Interviewer: The target is the cyanophage baseplate Pam3 plug gp18 domain-containing protein from Alcaligenaceae, possibly just one domain of it: MIEITLKAGSANAHQRFTQRLGDNLLEFRVNYLAYQEVPLWVLDIYRDGAPVALGLGLNSGAVMTEGYNLPDDIGRLIFVGAEATLDNLGKDNHLVWLPA

The starting nanobody, numbered sequentially along its chain, is: QVQLQESGGGLVQAGESLRLSCAASGGTLSTYNVGWFRQAPGKEREFVASILWDSGFTYAMDFVKGRFTISRDNSKNTLYLQMNSLKPEDTAVYYCAADAGRVLTDSNSDVDYWGQGTQVTVSS

Structure prediction before any mutation:
């Protein structure tokens, strides 16, 4: 299992990085959507510019087990800890990958 | 509907251990995300620890890490909380909880099922 590093704060409200999940090298795009009725952090995942999974809400307790546009079962992304705010992402909460 | 019943609470002295059990009936715990919460007098209910039944992945609050261990026994349809090195601040009613959709975490979101609770009292 791997904890995926996330950065908090307005300076990181639109962050992207590469992350390996098993044999897949992916681009993670993490954005804070302040304009919604309840602001939230959202994860989008790409491979070579093509979407793998879009609109994954980083809500406390979320289990993301389906919807990956990849040929292999890559396991689960889970989000645990305190509800994510602009300033606490990756500090009081954890994005964790559990392999298949 | 699953029904949850906690047991194993009691009065102990600081430094002692207790093991809490949560037996389920009317449903199978392996189909839920399960965990423990506690509520001290005059305080809000707070998350303690959770386990993903199939993987054994556990998540626990920092204030109990190294002292409390969550575990499960599928054959007995039972969730456990082993509490070691108990402190007076651990005094609370401990609740078993189960949710069909979300892993139980620090955030007290809508939990599908709660047990009745078991009192743990730790004297100095």
């Amino acid at each position: 299992m791997i904890e995926i590093t996330l950065k908090a704060g307005s300076a990181n409200a639109h962050q992207r990085f590469t992350q390996r999940l098993g044999d897949n090298l992916l681009e993670f795009r993490v954005n804070y959507l302040a304009y919604q009725e309840v602001p939230l952090w959202v994860l989008d995942i790409y491979r070579d510019g093509a979407p793998v999974a879009l609109g994954l809400g980083l809500n406390s307790g979320a289990v993301m087990t389906e919807g990956y546009n990849l040929p292999d079962d890559i396991g689960r992304l889970i989000f645990v800890g305190a509800e994510a705010t602009l300033d606490n992402l990756g500090k009081d909460n954890h994005l964790v990958w559990l392999p298949a | 509907q699953v029904q949850l019943q906690e047991s194993g609470g009691g009065l102990v002295q600081a430094g002692e251990s207790l093991r809490l059990s949560c037996a389920a009936s009317g449903g199978t715990l392996s189909t839920y995300n399960v965990g423990w919460f506690r509520q001290a007098p005059g305080k809000e209910r707070e998350f303690v620890a959770s386990i993903l039944w199939d993987s054994g992945f556990t998540y626990a609050m920092d204030f109990v890490k190294g002292r409390f261990t969550i575990s499960r026994d599928n054959s007995k349809n039972t969730l456990y909380l082993q509490m070691n090195s108990l402190k007076p601040e651990d005094t609370a009613v401990y609740y078993c909880a189960a949710d069909a959709g979300r892993v139980l975490t620090d955030s007290n979101s809508d939990v599908d099922y709660w047990g009745q609770g078991t009192q743990v009292t730790v004297s100095s």

Designer: Every structure and binding outcome here comes from prediction, not measurement.

Interviewer: Is the nanobody improved by V103Q?

Designer: It appears not; predicted binding worsens greatly. V103, in CDR3, rests against the target's G61, and their backbones share a hydrogen bond. Glutamine could in principle keep that bond, but the variant has no reliable binding pose. A longer, polar side chain may fit poorly so close to the target's backbone.

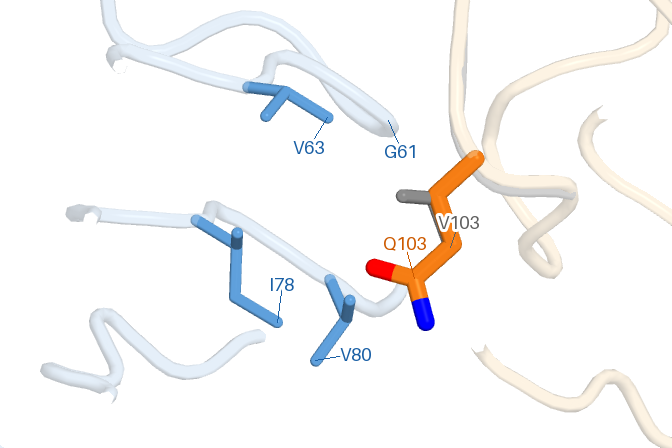
V103Q is overlaid on the earlier pose near the target's G61, V63, I78 and V80, with the old side chain gray, the new one orange and target residues blue. Here and below, any dashes link polar atoms that lie close in one sampled model; only those that persist from model to model count as bonds in the text.

Interviewer: Claim: F57T with D106S binds about as well as the starting design. True or false?

Designer: False; it is predicted to bind far worse, without a dependable pose. F57, in CDR2, covers a hydrophobic patch formed by the target's M1, I78, V96 and L98. D106, in CDR3, touches the target's G81 and A82 and hydrogen-bonds to the A82 backbone. Both replacements are smaller and may fail to reach their partners, but their effects can't be separated.

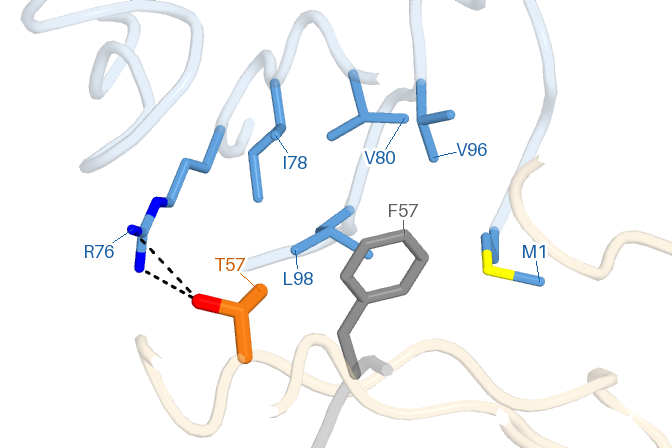
F57T is shown with the target's M1, I78, V96 and L98.

Interviewer: Does T105I with D106Y retain, exceed or fall short of the starting design's binding?

Designer: It falls far short in the prediction, and no convincing complex forms. T105, in CDR3, touches the target's V80 and hydrogen-bonds to its S60 and G81 backbone. Isoleucine lacks the hydroxyl for side-chain hydrogen bonding, while tyrosine brings a large ring to the neighboring position. Either could be responsible.

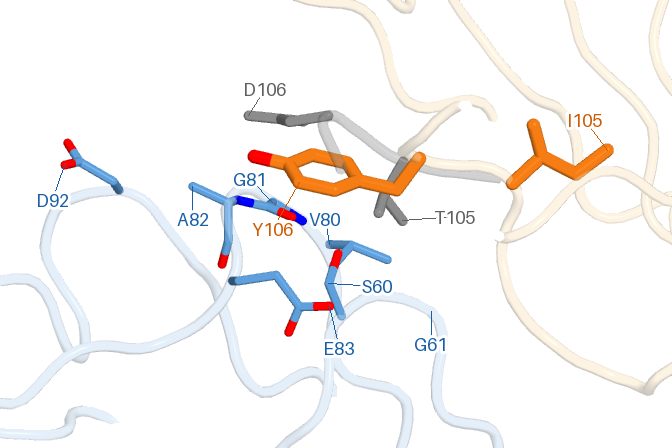
T105I and D106Y are overlaid on the earlier pose near the target's S60, V80, G81 and A82.

Interviewer: D54Q with R102W: keep or toss?

Designer: Toss; predicted binding is far worse, and the placement becomes uncertain. D54, in CDR2, forms a salt bridge with the target's R76. R102, in CDR3, forms another with the target's E83, touches G61 and hydrogen-bonds to the S60 backbone. Two neutral replacements remove both charge pairs at once, so I can't say which matters more.

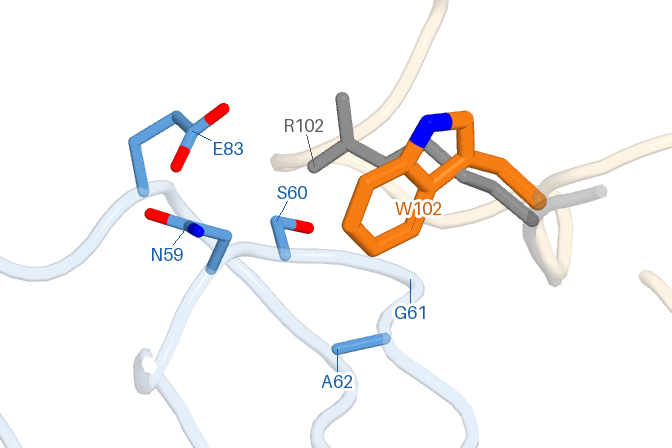
R102W is overlaid on the earlier pose near the target's S60, G61 and E83.

Interviewer: Does L52I sacrifice binding strength?

Designer: No, predicted strength improves. L52, in CDR2, only grazes the target's R76, I78 and L98, whereas isoleucine settles against I78 and L98. It is the same size but branches nearer the backbone, a shape that seems to suit this hydrophobic surface. The L52I variant becomes the best design so far.

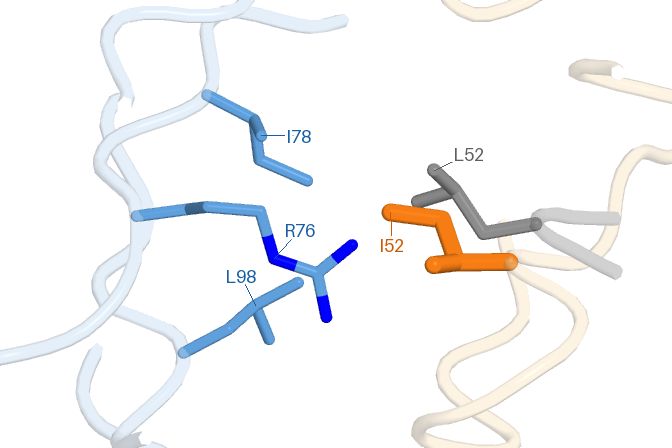
L52I is shown with the target's R76, I78 and L98.

Interviewer: Is that design improved by S55Q with D106L?

Designer: It appears not; predicted binding drops sharply, with no trustworthy pose. S55, in CDR2, lightly brushes the target's R76 and L98, and glutamine might crowd them. Leucine at 106 can't provide a side-chain hydrogen bond to the target's A82 backbone. Both explanations remain open.

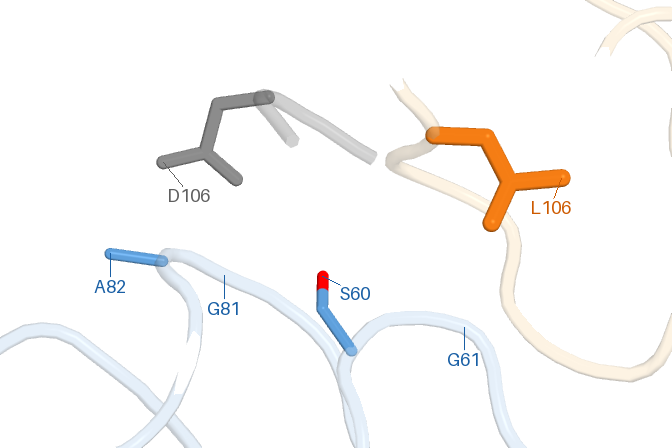
D106L is overlaid on the earlier pose near the target's G81 and A82.

Interviewer: Claim: adding F57Y and G101R leaves binding about equal. True or false?

Designer: False; the variant is predicted to bind better, and both substitutions carry forward. Tyrosine keeps an aromatic ring on the target's M1, I78, V96 and L98. In CDR3, R101 only skims the target's V63, as glycine did. The contacts don't explain the gain or reveal which substitution supplies it.

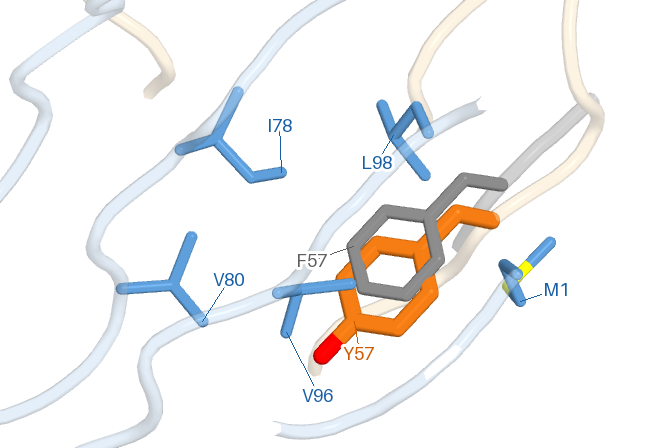
F57Y is shown with the target's M1, I78, V80, V96 and L98.

Interviewer: Does I52V with D106Q retain, exceed or fall short of the best design so far?

Designer: It exceeds it in predicted binding, so both are kept. The smaller V52 stays against the target's L98 but lets go of I78. Q106 gives up aspartate's hydrogen bond to the target's A82 backbone and lies along both G81 and A82. That bond is evidently dispensable here, though neither substitution can be credited alone.

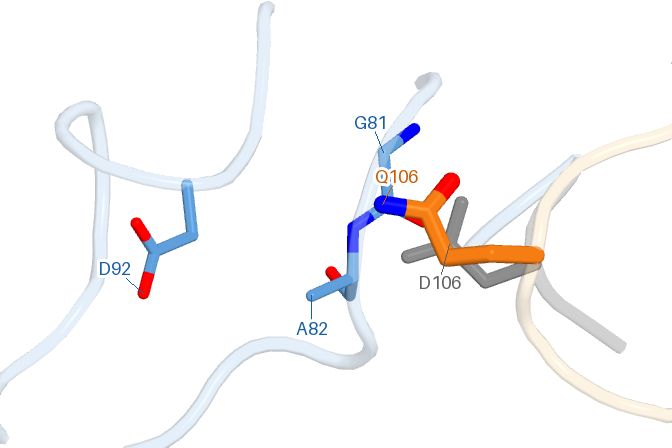
D106Q is shown with the target's G81, A82 and D92.

Interviewer: Q106A: keep or toss?

Designer: Toss; predicted binding worsens. Glutamine reaches the target's G81 and A82, while alanine makes no lasting contact. CDR2 loosens too: S55 loses the target's L98, and Y57 loses the target's V80. I infer that glutamine's reach helps seat the whole nanobody.

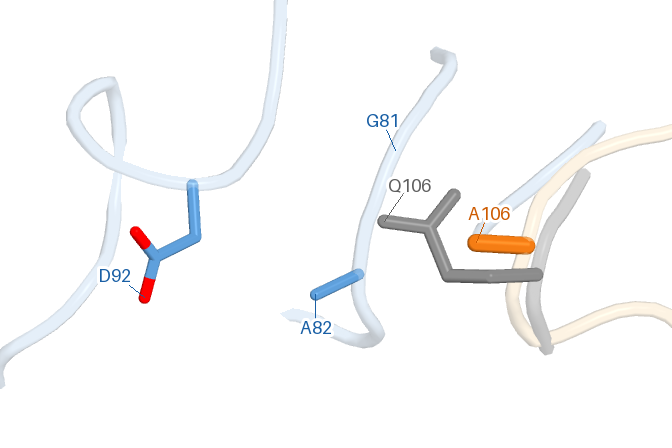
Q106A is shown with the target's G81, A82 and D92.

Interviewer: Does S55W with Q106W sacrifice binding strength?

Designer: Yes, a great deal of predicted strength, and no pose is reliable. In the best design so far, S55 already sits against the target's L98, and Q106 against its G81 and A82. Tryptophan's rigid double ring may be too bulky for either spot, or both.

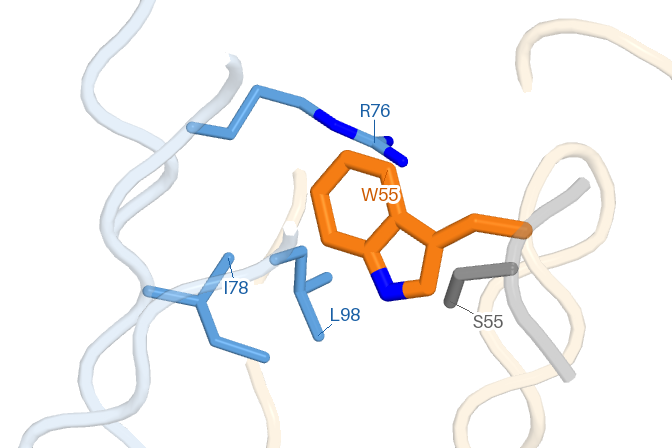
S55W is overlaid on the earlier pose near the target's R76, I78 and L98.

Interviewer: Is the binder improved by D54Y?

Designer: It appears not; predicted binding is far worse, with no credible pose. This substitution alone replaces the carboxylate paired with the target's R76 by a large neutral ring. Losing the salt bridge is a likely cause, though bulk may contribute.

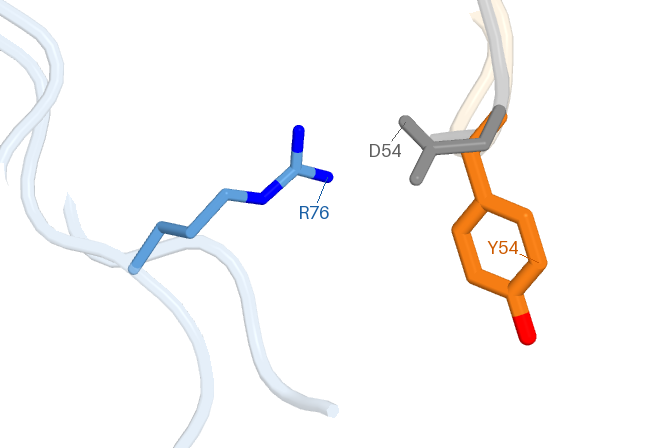
D54Y is overlaid on the earlier pose near the target's R76.

Interviewer: Claim: R101H with V103Y binds about as well as the best design so far. True or false?

Designer: False; its predicted binding is much worse. H101 loses arginine's faint touch on the target's V63. Y103 keeps the backbone bond and packing with the target's G61, but meets I78 instead of V80. The binder's S55 and Y57 also lose the target's L98 and V80, respectively. The larger ring may displace the interface, although H101 could share the blame.

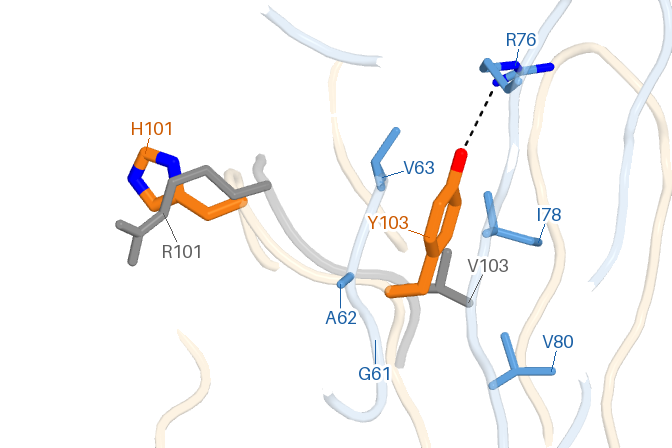
R101H and V103Y are shown with the target's G61, V63, I78 and V80.

Interviewer: Does R102S retain, exceed or fall short of the best design's binding?

Designer: It retains it; the predictions are about equal, so the design stays unchanged. By now R102 has no salt bridge with the target's E83. Serine keeps the contact with the target's G61 and loses the hydrogen bond to its S60 backbone, but the binder's N108 gains one there. That handover may explain the tolerance.

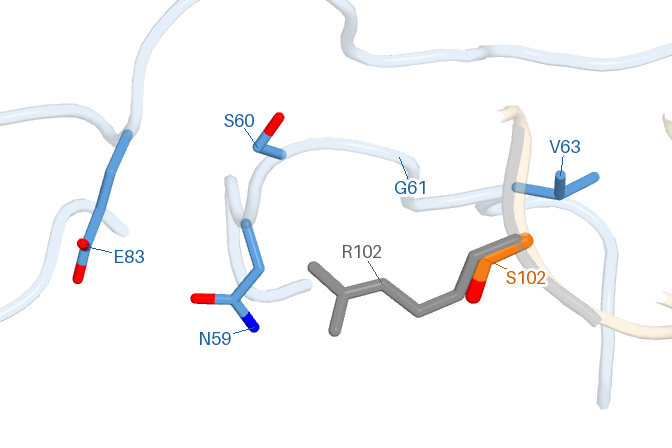
R102S is shown with the target's S60, G61 and E83.

Interviewer: R102Q with Q106L: keep or toss?

Designer: Toss; predicted binding falls steeply, and the pose is unresolved. The substitutions alter the residues facing the target's S60 and G61, and its G81 and A82. Since 102 tolerates serine, and leucine at 106 appears in an earlier unfavorable pair, I suspect leucine suits this backbone-rich loop poorly. Neither trial isolates it, however.

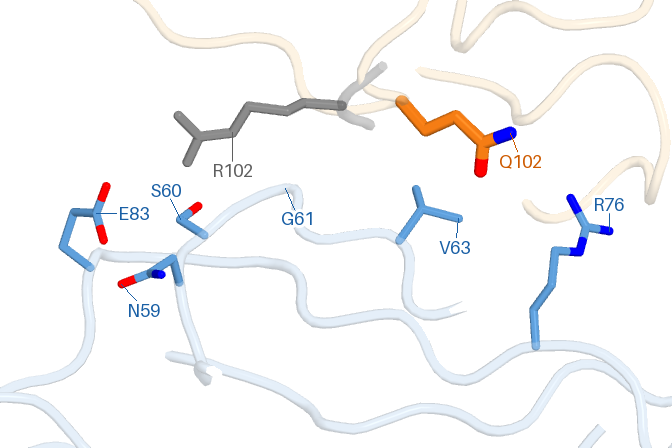
R102Q is overlaid on the earlier pose near the target's S60, G61 and E83.

Interviewer: Does D54A with S55T sacrifice binding strength?

Designer: Yes, predicted strength drops greatly. A54 merely grazes the target's R76, with no salt bridge, while T55 keeps serine's contact with the target's L98. The binder's V52 slips off L98, and its Y57 off V80. Small alanine and large tyrosine at 54 both accompany heavy losses, pointing to the missing charge, though T55 may contribute here.

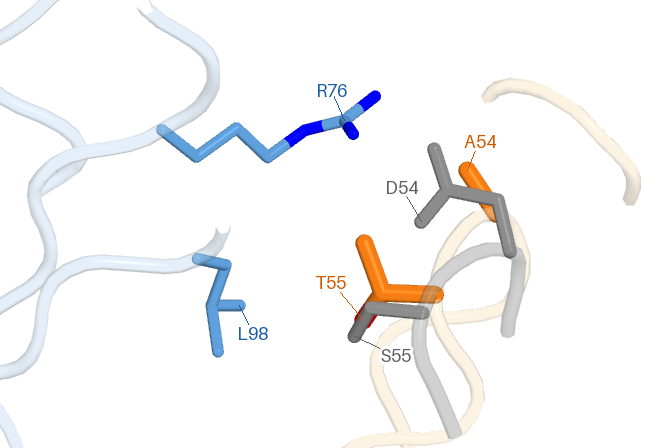
D54A and S55T are shown with the target's R76 and L98.

Interviewer: Is the binder improved by Y57D with Y59F?

Designer: It appears not; predicted binding is far worse. D57 still touches the target's M1 and L98 but gives up I78, V80 and V96. Its CDR2 neighbor at 59 shifts from the target's V80 and G81 to M1, V80 and V96. The binder's V103 picks up I78, while S55 loses L98. Putting a short, charged side chain on a hydrophobic patch is the likelier problem, but F59 isn't tested alone.

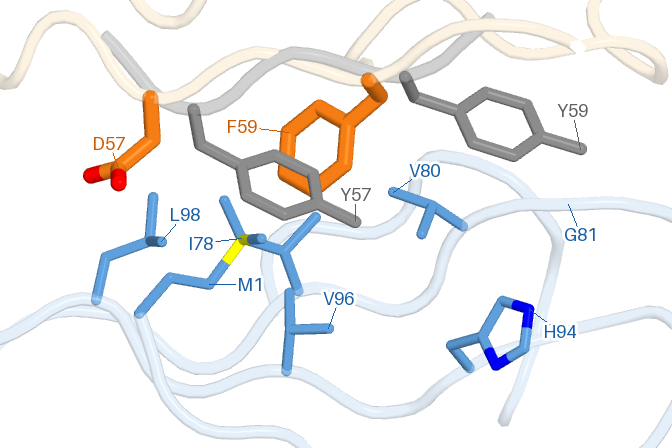
Y57D and Y59F are shown with the target's M1, I78, V80, G81, V96 and L98.

Interviewer: Claim: Y57H with S107R binds about as well as the best design so far. True or false?

Designer: False; it is predicted to bind far worse and finds no dependable pose. Histidine is smaller and more polar than tyrosine, so it may cover the hydrophobic patch poorly. S107, in CDR3, touches the target's E83 and hydrogen-bonds to its backbone. Arginine offers a complementary charge but may be too long for so close a contact. Either substitution could cause the loss.

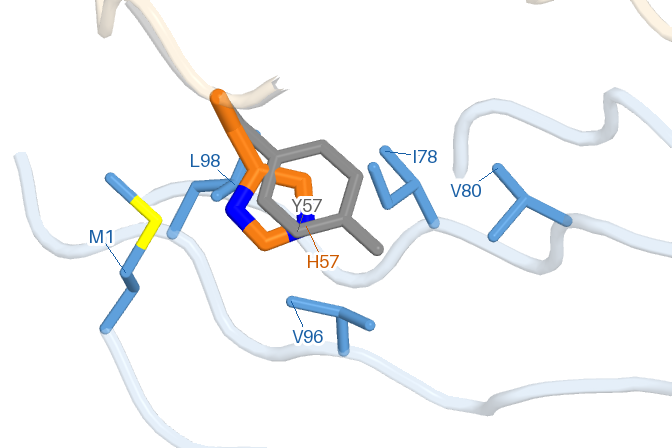
Y57H is overlaid on the earlier pose near the target's M1, I78, V80, V96 and L98.

Interviewer: Which design is best overall?

Designer: The one carrying L52V, F57Y, G101R and D106Q. It is predicted to bind far better than the start, with a confidently modelled interface. Its sequence is: QVQLQESGGGLVQAGESLRLSCAASGGTLSTYNVGWFRQAPGKEREFVASIVWDSGYTYAMDFVKGRFTISRDNSKNTLYLQMNSLKPEDTAVYYCAADARRVLTQSNSDVDYWGQGTQVTVSS

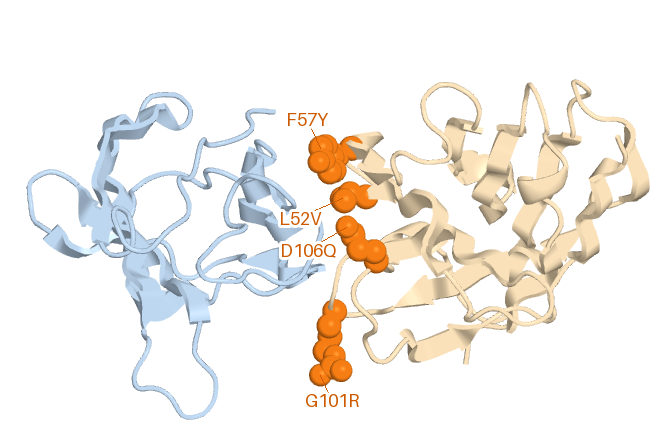
The final complex is shown with the target pale blue, the binder pale orange and the side chains that differ from the start as orange spheres.

Interviewer: What does this target want from a binder?

Designer: In CDR2, the predictions favor an acidic residue at 54 facing the target's R76, and a large aromatic ring at 57 over its M1, I78, V80, V96 and L98. Around them sit a branched hydrophobic residue at 52 and a small serine at 55, both against L98, and tyrosine at 59 against V80 and G81.

In CDR3, they favor a compact valine at 103, with its backbone bonded to the target's G61, and glutamine at 106 along G81 and A82. The small hydroxyl-bearing T105 and S107 hydrogen-bond to the target's S60 and E83 backbone, respectively. Position 102 accepts arginine or serine, and the role of R101 remains unclear.

The predictions argue against neutralizing 54, putting glutamine at 103 or trimming 106 to alanine. On weaker evidence from paired substitutions, they also disfavor smaller polar residues at 57, a ring at 103, and leucine or aromatic rings at 106.